Target, a DUF1413 domain-containing protein from a Hyphomicrobiales bacterium: MDQNETEKLRKAIAQRPEGQFHLSDLYGEEWDQICIGDKVKLGNAFQKAVASNEFENVEDTGEKHDGGRVYVKGGQD

Starting binder, a nanobody (VHH) of 122 residues: QVQLVESGGGSVQAGGSLRLSCAASGSNIKILSAGWYRQAPGKQRELVAAINSAGVPKYADFVKGRFTISRDNAKNTVYLQMNSLKPEDTAVYYCKARILRLGPGLSTKTYWGQGTQVTVSS

Backbone model:
């Protein structure tokens, strides 16, 4: 995942409330314009970037609910 | 109710080793991320090491390769292996973890342990 895409996603995450989300929530209606093959590539790239600590306050639950992998935005300490 | 229970603290001579454990107790839980913090008297609590859900560690600069954080997901336990201990490592060590509760819905919460004393004498 390139630096421009990473910064785009960081901004989308920053605007979200704390709690659960799917990658699709970060793209909004733009998600519907992405072909299935590219959705899979984005999903895999995002999971890898989260695992590599590229996103502050984002945790991979490893669980699937509502048709997708669940991530959590935390924020408080 | 979820609890984090630290163990493995104690007294050791300089150059020695200790292994801290932090076990999360509770039904249907996962540790998402965790970390070890320490606080010496009169000082602020500071991060020592953290580990994410994929097992990727982060360390404070003062660790300099002497400590290793790890996790055993089957036991819901996080470890801090502390080698080459120095008197300046003397502190209370606290475990912090973000815990996912599994169920019909998912929920997360951050917990702290009570702390375990580490004392390193010269």
């Amino acid at each position: 995942m390139d630096q421009n895409e990473t910064e785009k996603l960081r901004k989308a995450i920053a605007q979200r409330p704390e709690g659960q989300f799917h990658l699709s929530d970060l793209y909004g209606e733009e998600w519907d314009q992405i072909c299935i093959g590219d959705k899979v590539k984005l999903g895999n790239a995002f999971q890898k970037a989260v695992a590599s600590n590229e996103f502050e306050n984002v945790e991979d639950t490893g669980e699937k609910h509502d048709g997708g992998r669940v991530y959590v935005k935390g924020g408080q300490d | 109710q979820v609890q984090l229970v630290e163990s493995g603290g104690g007294s050791v001579q300089a150059g020695g080793s200790l292994r801290l454990s932090c076990a999360a107790s509770g039904s249907n839980i996962k540790i998402l991320s965790a970390g070890w913090y320490r606080q010496a008297p009169g000082k602020q609590r500071e991060l020592v090491a953290a580990i994410n859900s994929a097992g990727v560690p982060k360390y404070a600069d003062f660790v300099k390769g002497r400590f290793t954080i790890s996790r055993d997901n089957a036991k819901n336990t996080v470890y801090l292996q502390m080698n080459s201990l120095k008197p300046e490592d003397t502190a209370v060590y606290y475990c912090k973890a973000r815990i996912l509760r599994l169920g019909p819905g998912l929920s997360t919460k951050t917990y702290w342990g009570q702390g375990t004393q580490v004392t390193v004498s010269s």

Residues are numbered sequentially along each chain, with no antibody scheme. On the target, the site includes strand residues Glu59, Glu63, His65, Val70 and Val72, helical Ala51, and loop residues Gln20, Asn53, Thr61 and Gly74 through Asp77. All three of the nanobody's binding loops (CDRs) touch it. Every structure and outcome here is computed, and none is a laboratory measurement. Each mutant is built on the working design, the best so far, and compared with it.

## Mutant 1: S33K

The S33K variant, in CDR1, is a stronger predicted binder than the starting design. Ser33 hydrogen bonds to target Glu59 through both backbone and side chain. Lysine keeps the backbone bond and trades the other for packing against Glu59. Its length and positive charge probably suit this acidic patch. S33K enters the working design.

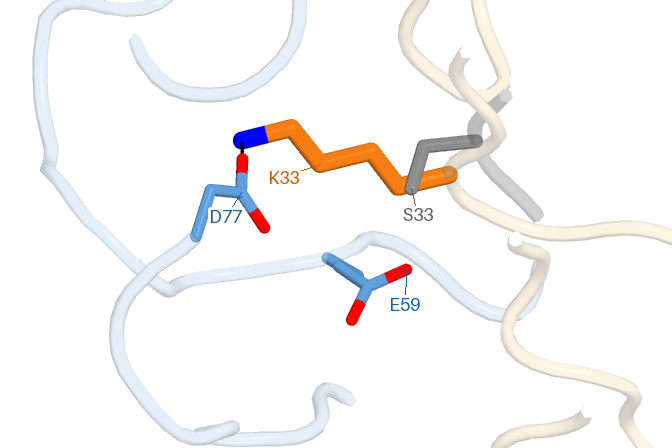
S33K near target Glu59 and Asp77, with the old side chain gray, the new one orange and target residues blue. Here and below, any dashes link polar atoms that lie close in one sampled model; the text goes by what most predictions agree on, which may be fewer bonds.

## Mutant 2: K33Q, L106I

Calculations indicate that K33Q in CDR1, with L106I in CDR3, strongly disfavors complex formation. Gln33 makes the same contacts with target Glu59 as lysine, but without the charge. Ile106 still touches target Val70 and now lies against Gln20 in place of Glu63. Either the lost charge or the altered shape could be responsible, and neither substitution is kept.

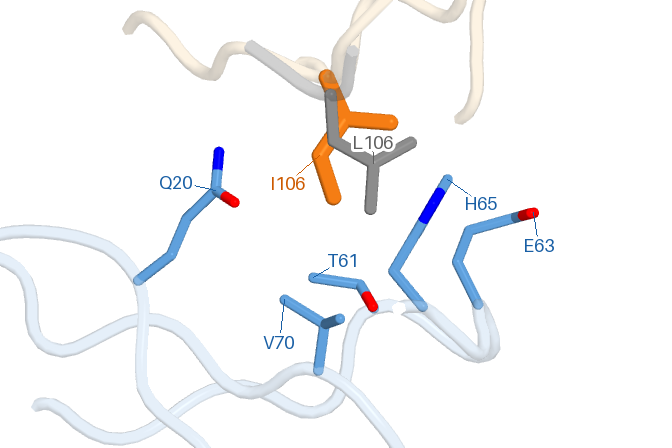
L106I among target Gln20, Glu63, His65 and Val70.

## Mutant 3: L32F, R98Y, L102R

L32F in CDR1, with R98Y and L102R in CDR3, sharply weakens predicted affinity. In the working design, Leu32 rests on target Glu59 and Thr61, Arg98 forms a salt bridge with Glu59, and Leu102 lies against Glu63. The mutant cannot be placed reliably on the target, so there are no new contacts to explain the drop. The working design stands.

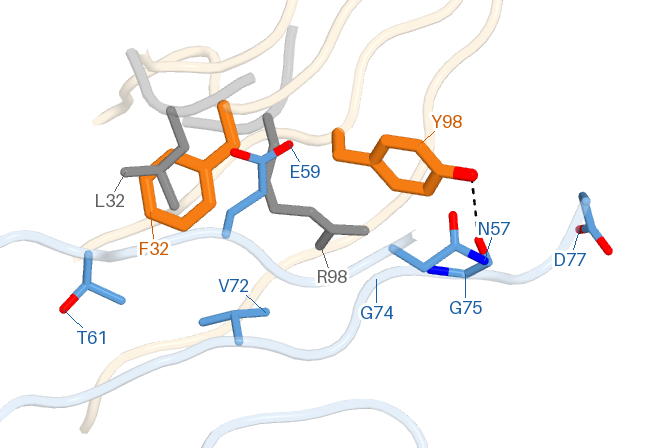
R98Y and L32F, with target Glu59, Thr61 and Val72.

## Mutant 4: S53K, R98A, L102R

Carrying S53K in CDR2 and R98A and L102R in CDR3, the binder is expected to attach less firmly. Lys53 exchanges serine's hydrogen bond to the target Asp60 backbone for a backbone bond to Glu59 and packing on Glu59 and Thr61. Arg102 adds a salt bridge to target Glu63. However, Ala98 gives up arginine's packing and salt bridge with Glu59, and binder Lys33 loses its backbone bond there. These losses may outweigh the gains, and the set is dropped.

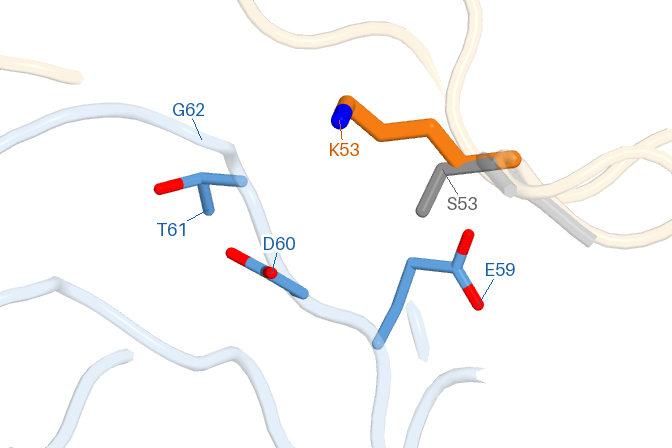
S53K beside target Glu59, Asp60 and Thr61.

## Mutant 5: K30R, L100S, P104T

Set against the working design, the variant with K30R in CDR1 and L100S and P104T in CDR3 is a much weaker predicted binder. Arg30 reproduces lysine's hydrogen bond to the target Thr61 backbone and its salt bridge with Glu63. Pro104 only grazes target His65, and threonine makes no lasting contact. The clearest loss is Leu100's packing on Thr61, which the small, polar serine does not replace, making L100S the likeliest cause. None is kept.

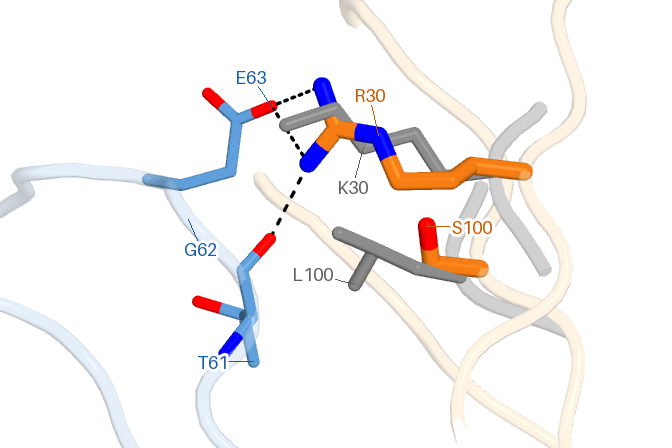
K30R and L100S near target Thr61 and Glu63.

## Mutant 6: P57A, R98F, G105D

In the calculations, P57A in CDR2, with R98F and G105D in CDR3, favors complex formation. Binder positions 57 and 105 make no stable contact before or after. Phe98 gives up the salt bridge to target Glu59 and lies on Val72, Gly74 and Gly75, where the glycines leave backbone exposed for a flat ring to cover. Elsewhere in the binder, Ser53 gains hydrogen bonds to Glu59, Lys33 loses its backbone bond, and Asn52 settles against target Asn53. The ring is a plausible source of the gain, though it is not tested alone. All three substitutions join the working design.

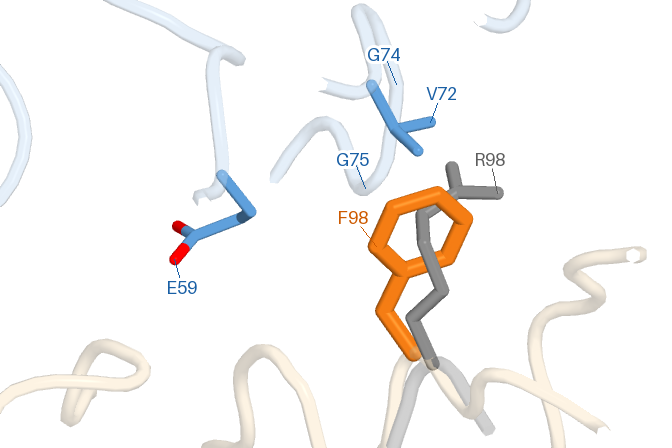
R98F with target Glu59, Val72, Gly74 and Gly75.

## Mutant 7: F98M, L100Y, L106F

F98M, L100Y and L106F, all in CDR3, greatly reduce predicted affinity. Tyr100 reaches further than leucine, adding hydrogen bonds to target Gln20 and His65. But Met98 only brushes the surface that phenylalanine covers, and Phe106 leaves target Glu63 and Val70 for His65. The new polar contacts apparently do not make up for the lost packing, so the working design is unchanged.

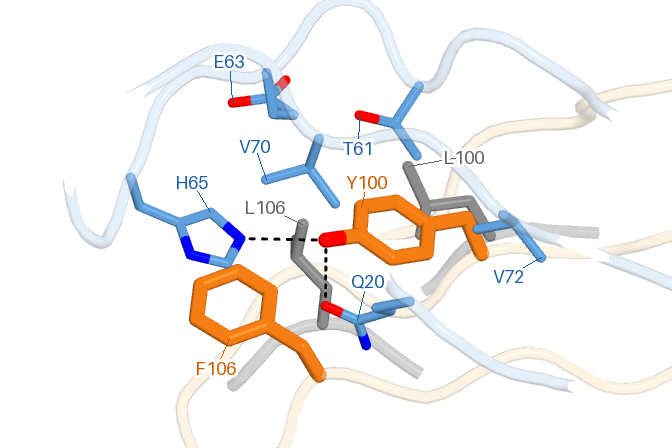
L100Y and L106F among target Gln20, Thr61, Glu63, His65 and Val70.

## Mutant 8: K33S, F98H, R101E

With K33S in CDR1 and F98H and R101E in CDR3, the modelled binder holds the target less firmly. Lys33, which by now forms a salt bridge with target Asp77, gives way to a serine that hydrogen bonds to Glu59. His98 also bonds to Glu59 and keeps Gly75, but loses Val72 and Gly74. Binder position 101 makes no steady contact either way. The lost charge and reduced nonpolar coverage may both matter. The mutant is set aside.

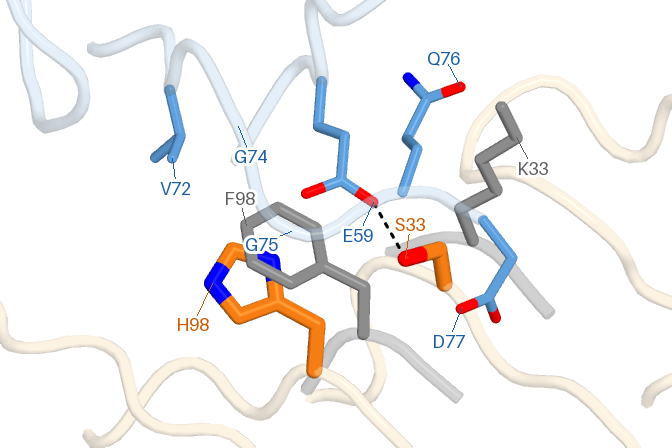
F98H and K33S with target Glu59, Val72, Gly75 and Asp77.

## Mutant 9: K33H, N52W, V56W

The variant combining K33H in CDR1 with N52W and V56W in CDR2 is a far weaker binder by prediction. His33 hydrogen bonds to target Glu59 and the Gly75 backbone but lacks the Asp77 salt bridge. Trp52 forfeits asparagine's hydrogen bonds to the target Ala51 backbone and Asn53. Trp56 leans on Asn53, which valine scarcely reaches. Added bulk seems a poor replacement for these polar contacts, and nothing is carried forward.

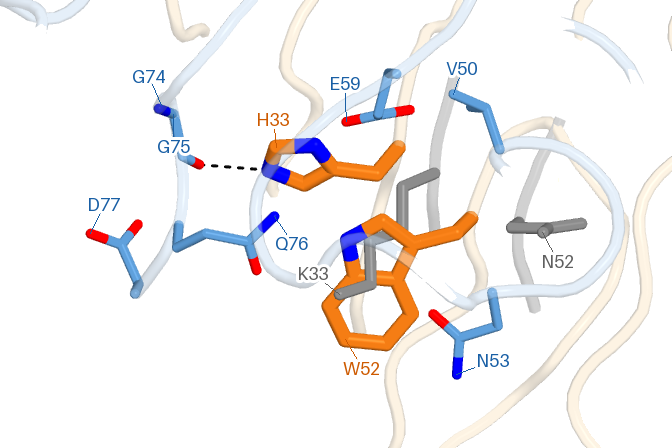
K33H and N52W near target Asn53, Glu59, Gly75 and Asp77.

## Mutant 10: K109R

Calculations indicate that K109R, in CDR3, is roughly neutral toward complex formation. Neither side chain has a lasting contact with the target and the charge is conserved, which probably explains the result. The working design keeps Lys109.

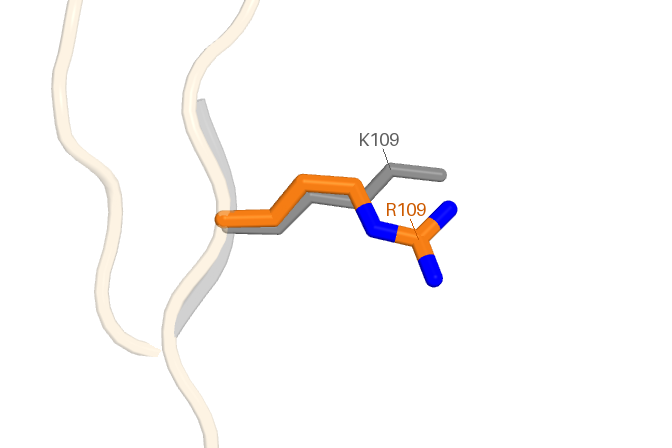
K109R, with no target residue close enough to draw.

## Mutant 11: K33R, S53R

K33R in CDR1, with S53R in CDR2, improves predicted affinity. Lys33 forms a salt bridge only with target Asp77, whereas arginine's broad guanidinium group pairs with both Glu59 and Asp77 and hydrogen bonds to target Asn53. Binder Arg53 trades serine's bonds to Glu59 for packing on Thr61, though it comes close to the like charge of target Arg69. Binder Phe98 also gains contact with Glu59. The two arginines' contributions cannot be separated, and both enter the working design.

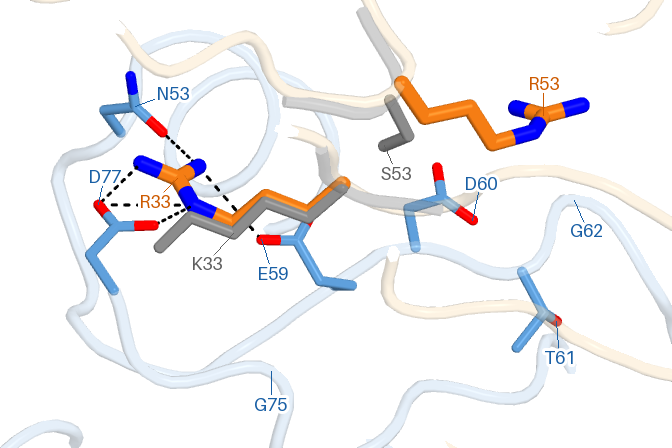
K33R and S53R with target Asn53, Glu59, Thr61 and Asp77.

## Mutant 12: R33T

Carrying R33T in CDR1, the binder is predicted to attach much less firmly. Threonine hydrogen bonds to target Glu59 and rests against it, but both salt bridges and the bond to Asn53 disappear. Binder Lys58 also loses its salt bridge with Asp77, and binder Leu32 and Arg53 come off Thr61. This lone substitution shows that position 33 matters, probably through reach and charge. Arg33 stays.

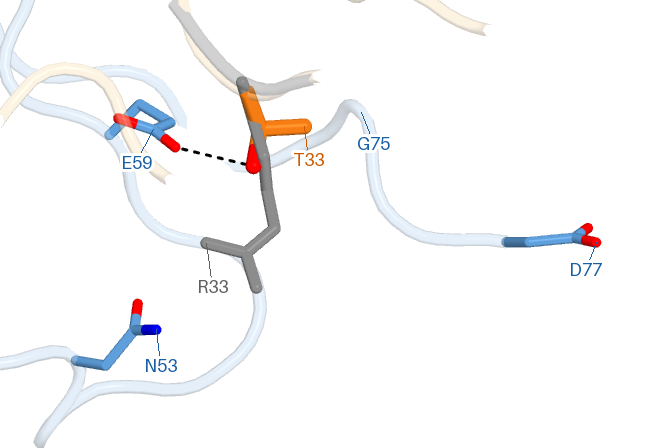
R33T near target Asn53, Glu59 and Asp77.

## Mutant 13: N52D, F98R

Relative to the working design, the variant with N52D in CDR2 and F98R in CDR3 is a much weaker predicted binder. No trustworthy arrangement of the complex emerges, so any cause is conjecture. N52D puts a negative charge where asparagine bonds to target Ala51 and Asn53, and F98R removes the ring from Val72, Gly74 and Gly75. Both are discarded.

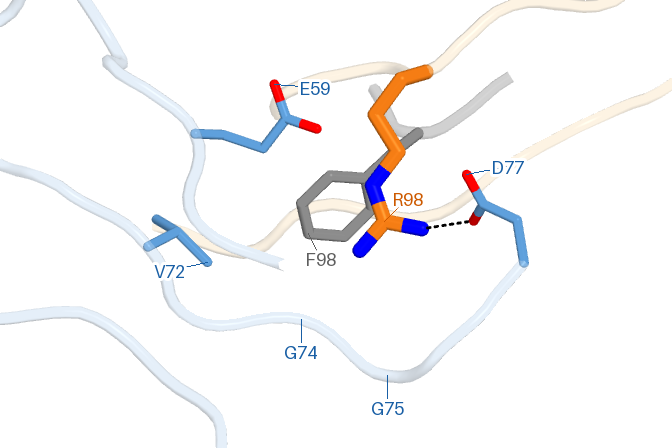
F98R with target Glu59, Val72, Gly74 and Gly75.

## Mutant 14: R33S, R53S

By calculation, R33S in CDR1, with R53S in CDR2, disfavors complex formation. Ser33 makes only glancing contact with target Glu59 and Gly75, and arginine's salt bridges are gone. Ser53 leaves target Thr61 but hydrogen bonds to Glu59 and the Asp60 backbone, without a like charge near Arg69. Those bonds may cushion the loss, since the drop is smaller than for R33T. Both arginines remain.

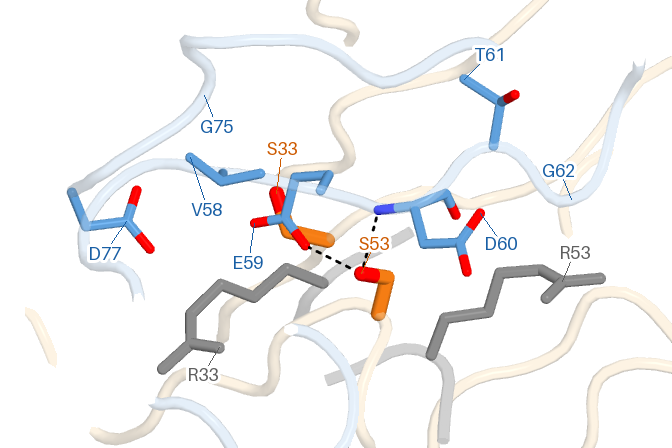
R53S and R33S with target Glu59, Asp60, Thr61 and Asp77.

## Mutant 15: K58R, L102W

K58R in CDR2, with L102W in CDR3, lowers predicted affinity. Arg58 keeps lysine's salt bridge with target Asp77 but no longer lies against that residue. Trp102 rests on target Glu63, as leucine does, and adds a hydrogen bond to it. These small contact changes do not clearly explain the result. Neither substitution is adopted.

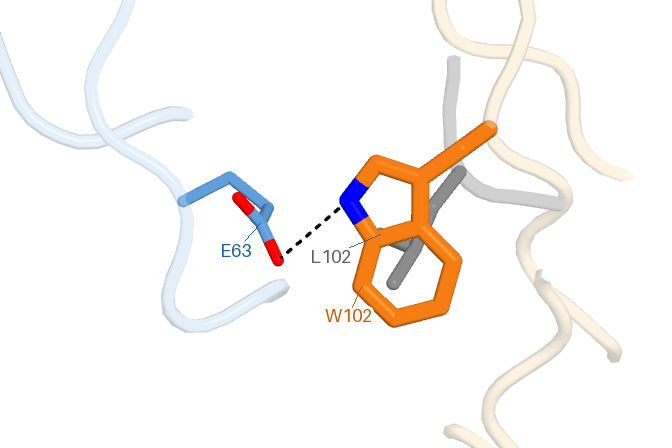
L102W beside target Glu63.

## Mutant 16: K58S, L106Y, T108V

With K58S in CDR2 and L106Y and T108V in CDR3, the binder is expected to attach far less firmly. Ser58 loses contact with target Asp77, and binder Arg33 loses its salt bridge there too. Tyr106 keeps target His65 but gives up Glu63, Val70 and the backbone bond to Gln20. Val108 sits on target Val72 as threonine does, so the first two substitutions are the likelier causes. The working design stands.

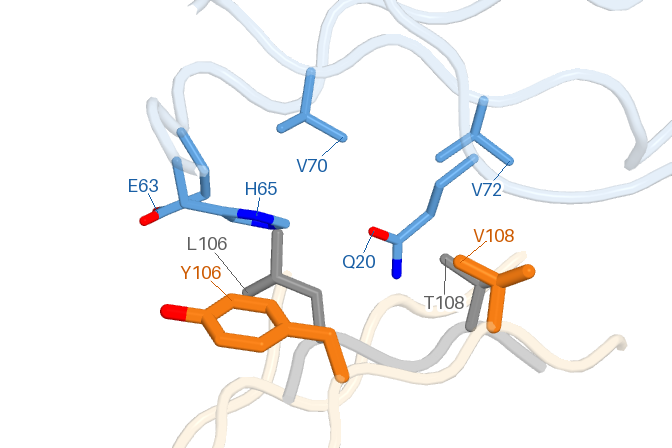
L106Y and T108V with target Gln20, His65, Val70 and Val72.

## Mutant 17: R33K, S107E

The variant with R33K in CDR1 and S107E in CDR3 is about equivalent to the working design in predicted binding. Lys33 retains the packing on target Glu59 and the salt bridge with Asp77, while losing arginine's other contacts. Binder position 107 just skims target Gln20 in either form. A long, positive side chain at 33 may therefore matter more than arginine's extra bonds. The working design is unchanged.

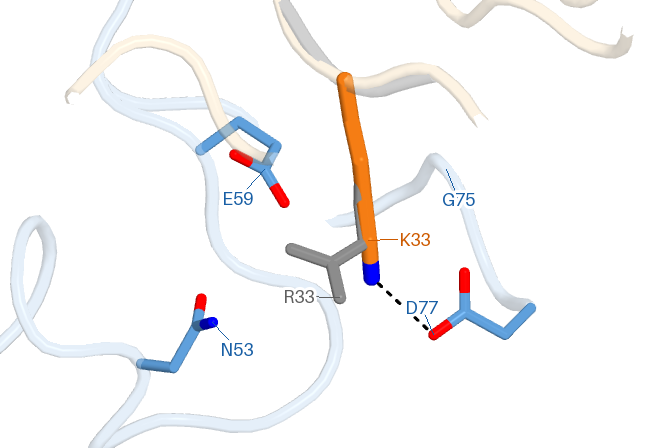
R33K near target Asn53, Glu59 and Asp77.

## Mutant 18: R33S, K58R

Calculations indicate that R33S in CDR1, with K58R in CDR2, strongly disfavors complex formation. Ser33 retains only packing on target Glu59, and Arg58 has no steady contact, so both positions lose their salt bridges to Asp77. Binder Tyr37 and Lys96 bond to Asp77 instead, apparently without compensating. Neither substitution is kept.

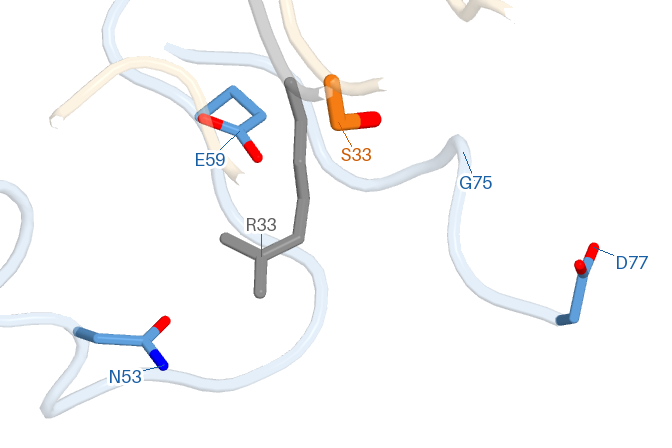
R33S near target Asn53, Glu59 and Asp77.

## What this target wants

The best design overall is mutant 11, which carries S33R, S53R, P57A, R98F and G105D relative to the start. Its predicted binding is far stronger than the starting design's, and its interface is modelled with confidence.

Final sequence: QVQLVESGGGSVQAGGSLRLSCAASGSNIKILRAGWYRQAPGKQRELVAAINRAGVAKYADFVKGRFTISRDNAKNTVYLQMNSLKPEDTAVYYCKAFILRLGPDLSTKTYWGQGTQVTVSS

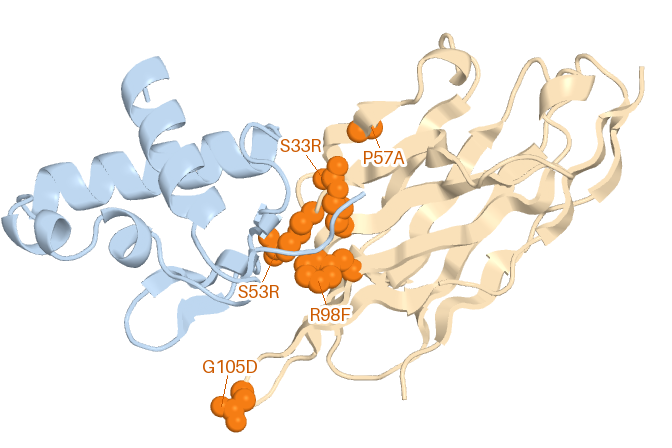
The whole final complex, with the target pale blue, the binder pale orange and side chains that differ from the start as orange spheres.

The predictions most clearly favor arginine or lysine at binder position 33, facing target Glu59 and Asp77. Binder Lys58 supports this with its own salt bridge to Asp77. They also favor phenylalanine at 98, over target Val72, Gly74 and Gly75, and asparagine at 52, bonding to target Ala51 and Asn53. Binder Arg53 belongs to the best design, but its own contribution is uncertain.

Along the target's strands, the favored designs keep leucines at binder positions 32, 100, 102 and 106, covering Glu59, Thr61, Glu63, His65 and Val70. Binder Lys30 pairs with Glu63, and Thr108 rests on Val72. Evidence for all positions but 33 is indirect, since they change only alongside others.

The predictions argue against short or uncharged side chains at 33, against replacing Phe98 or Asn52, and against exchanging the leucines for aromatic rings. Extra hydrogen bonds are a poor guide here, as several mutants gain them while losing salt bridges or packing and are predicted to bind more weakly.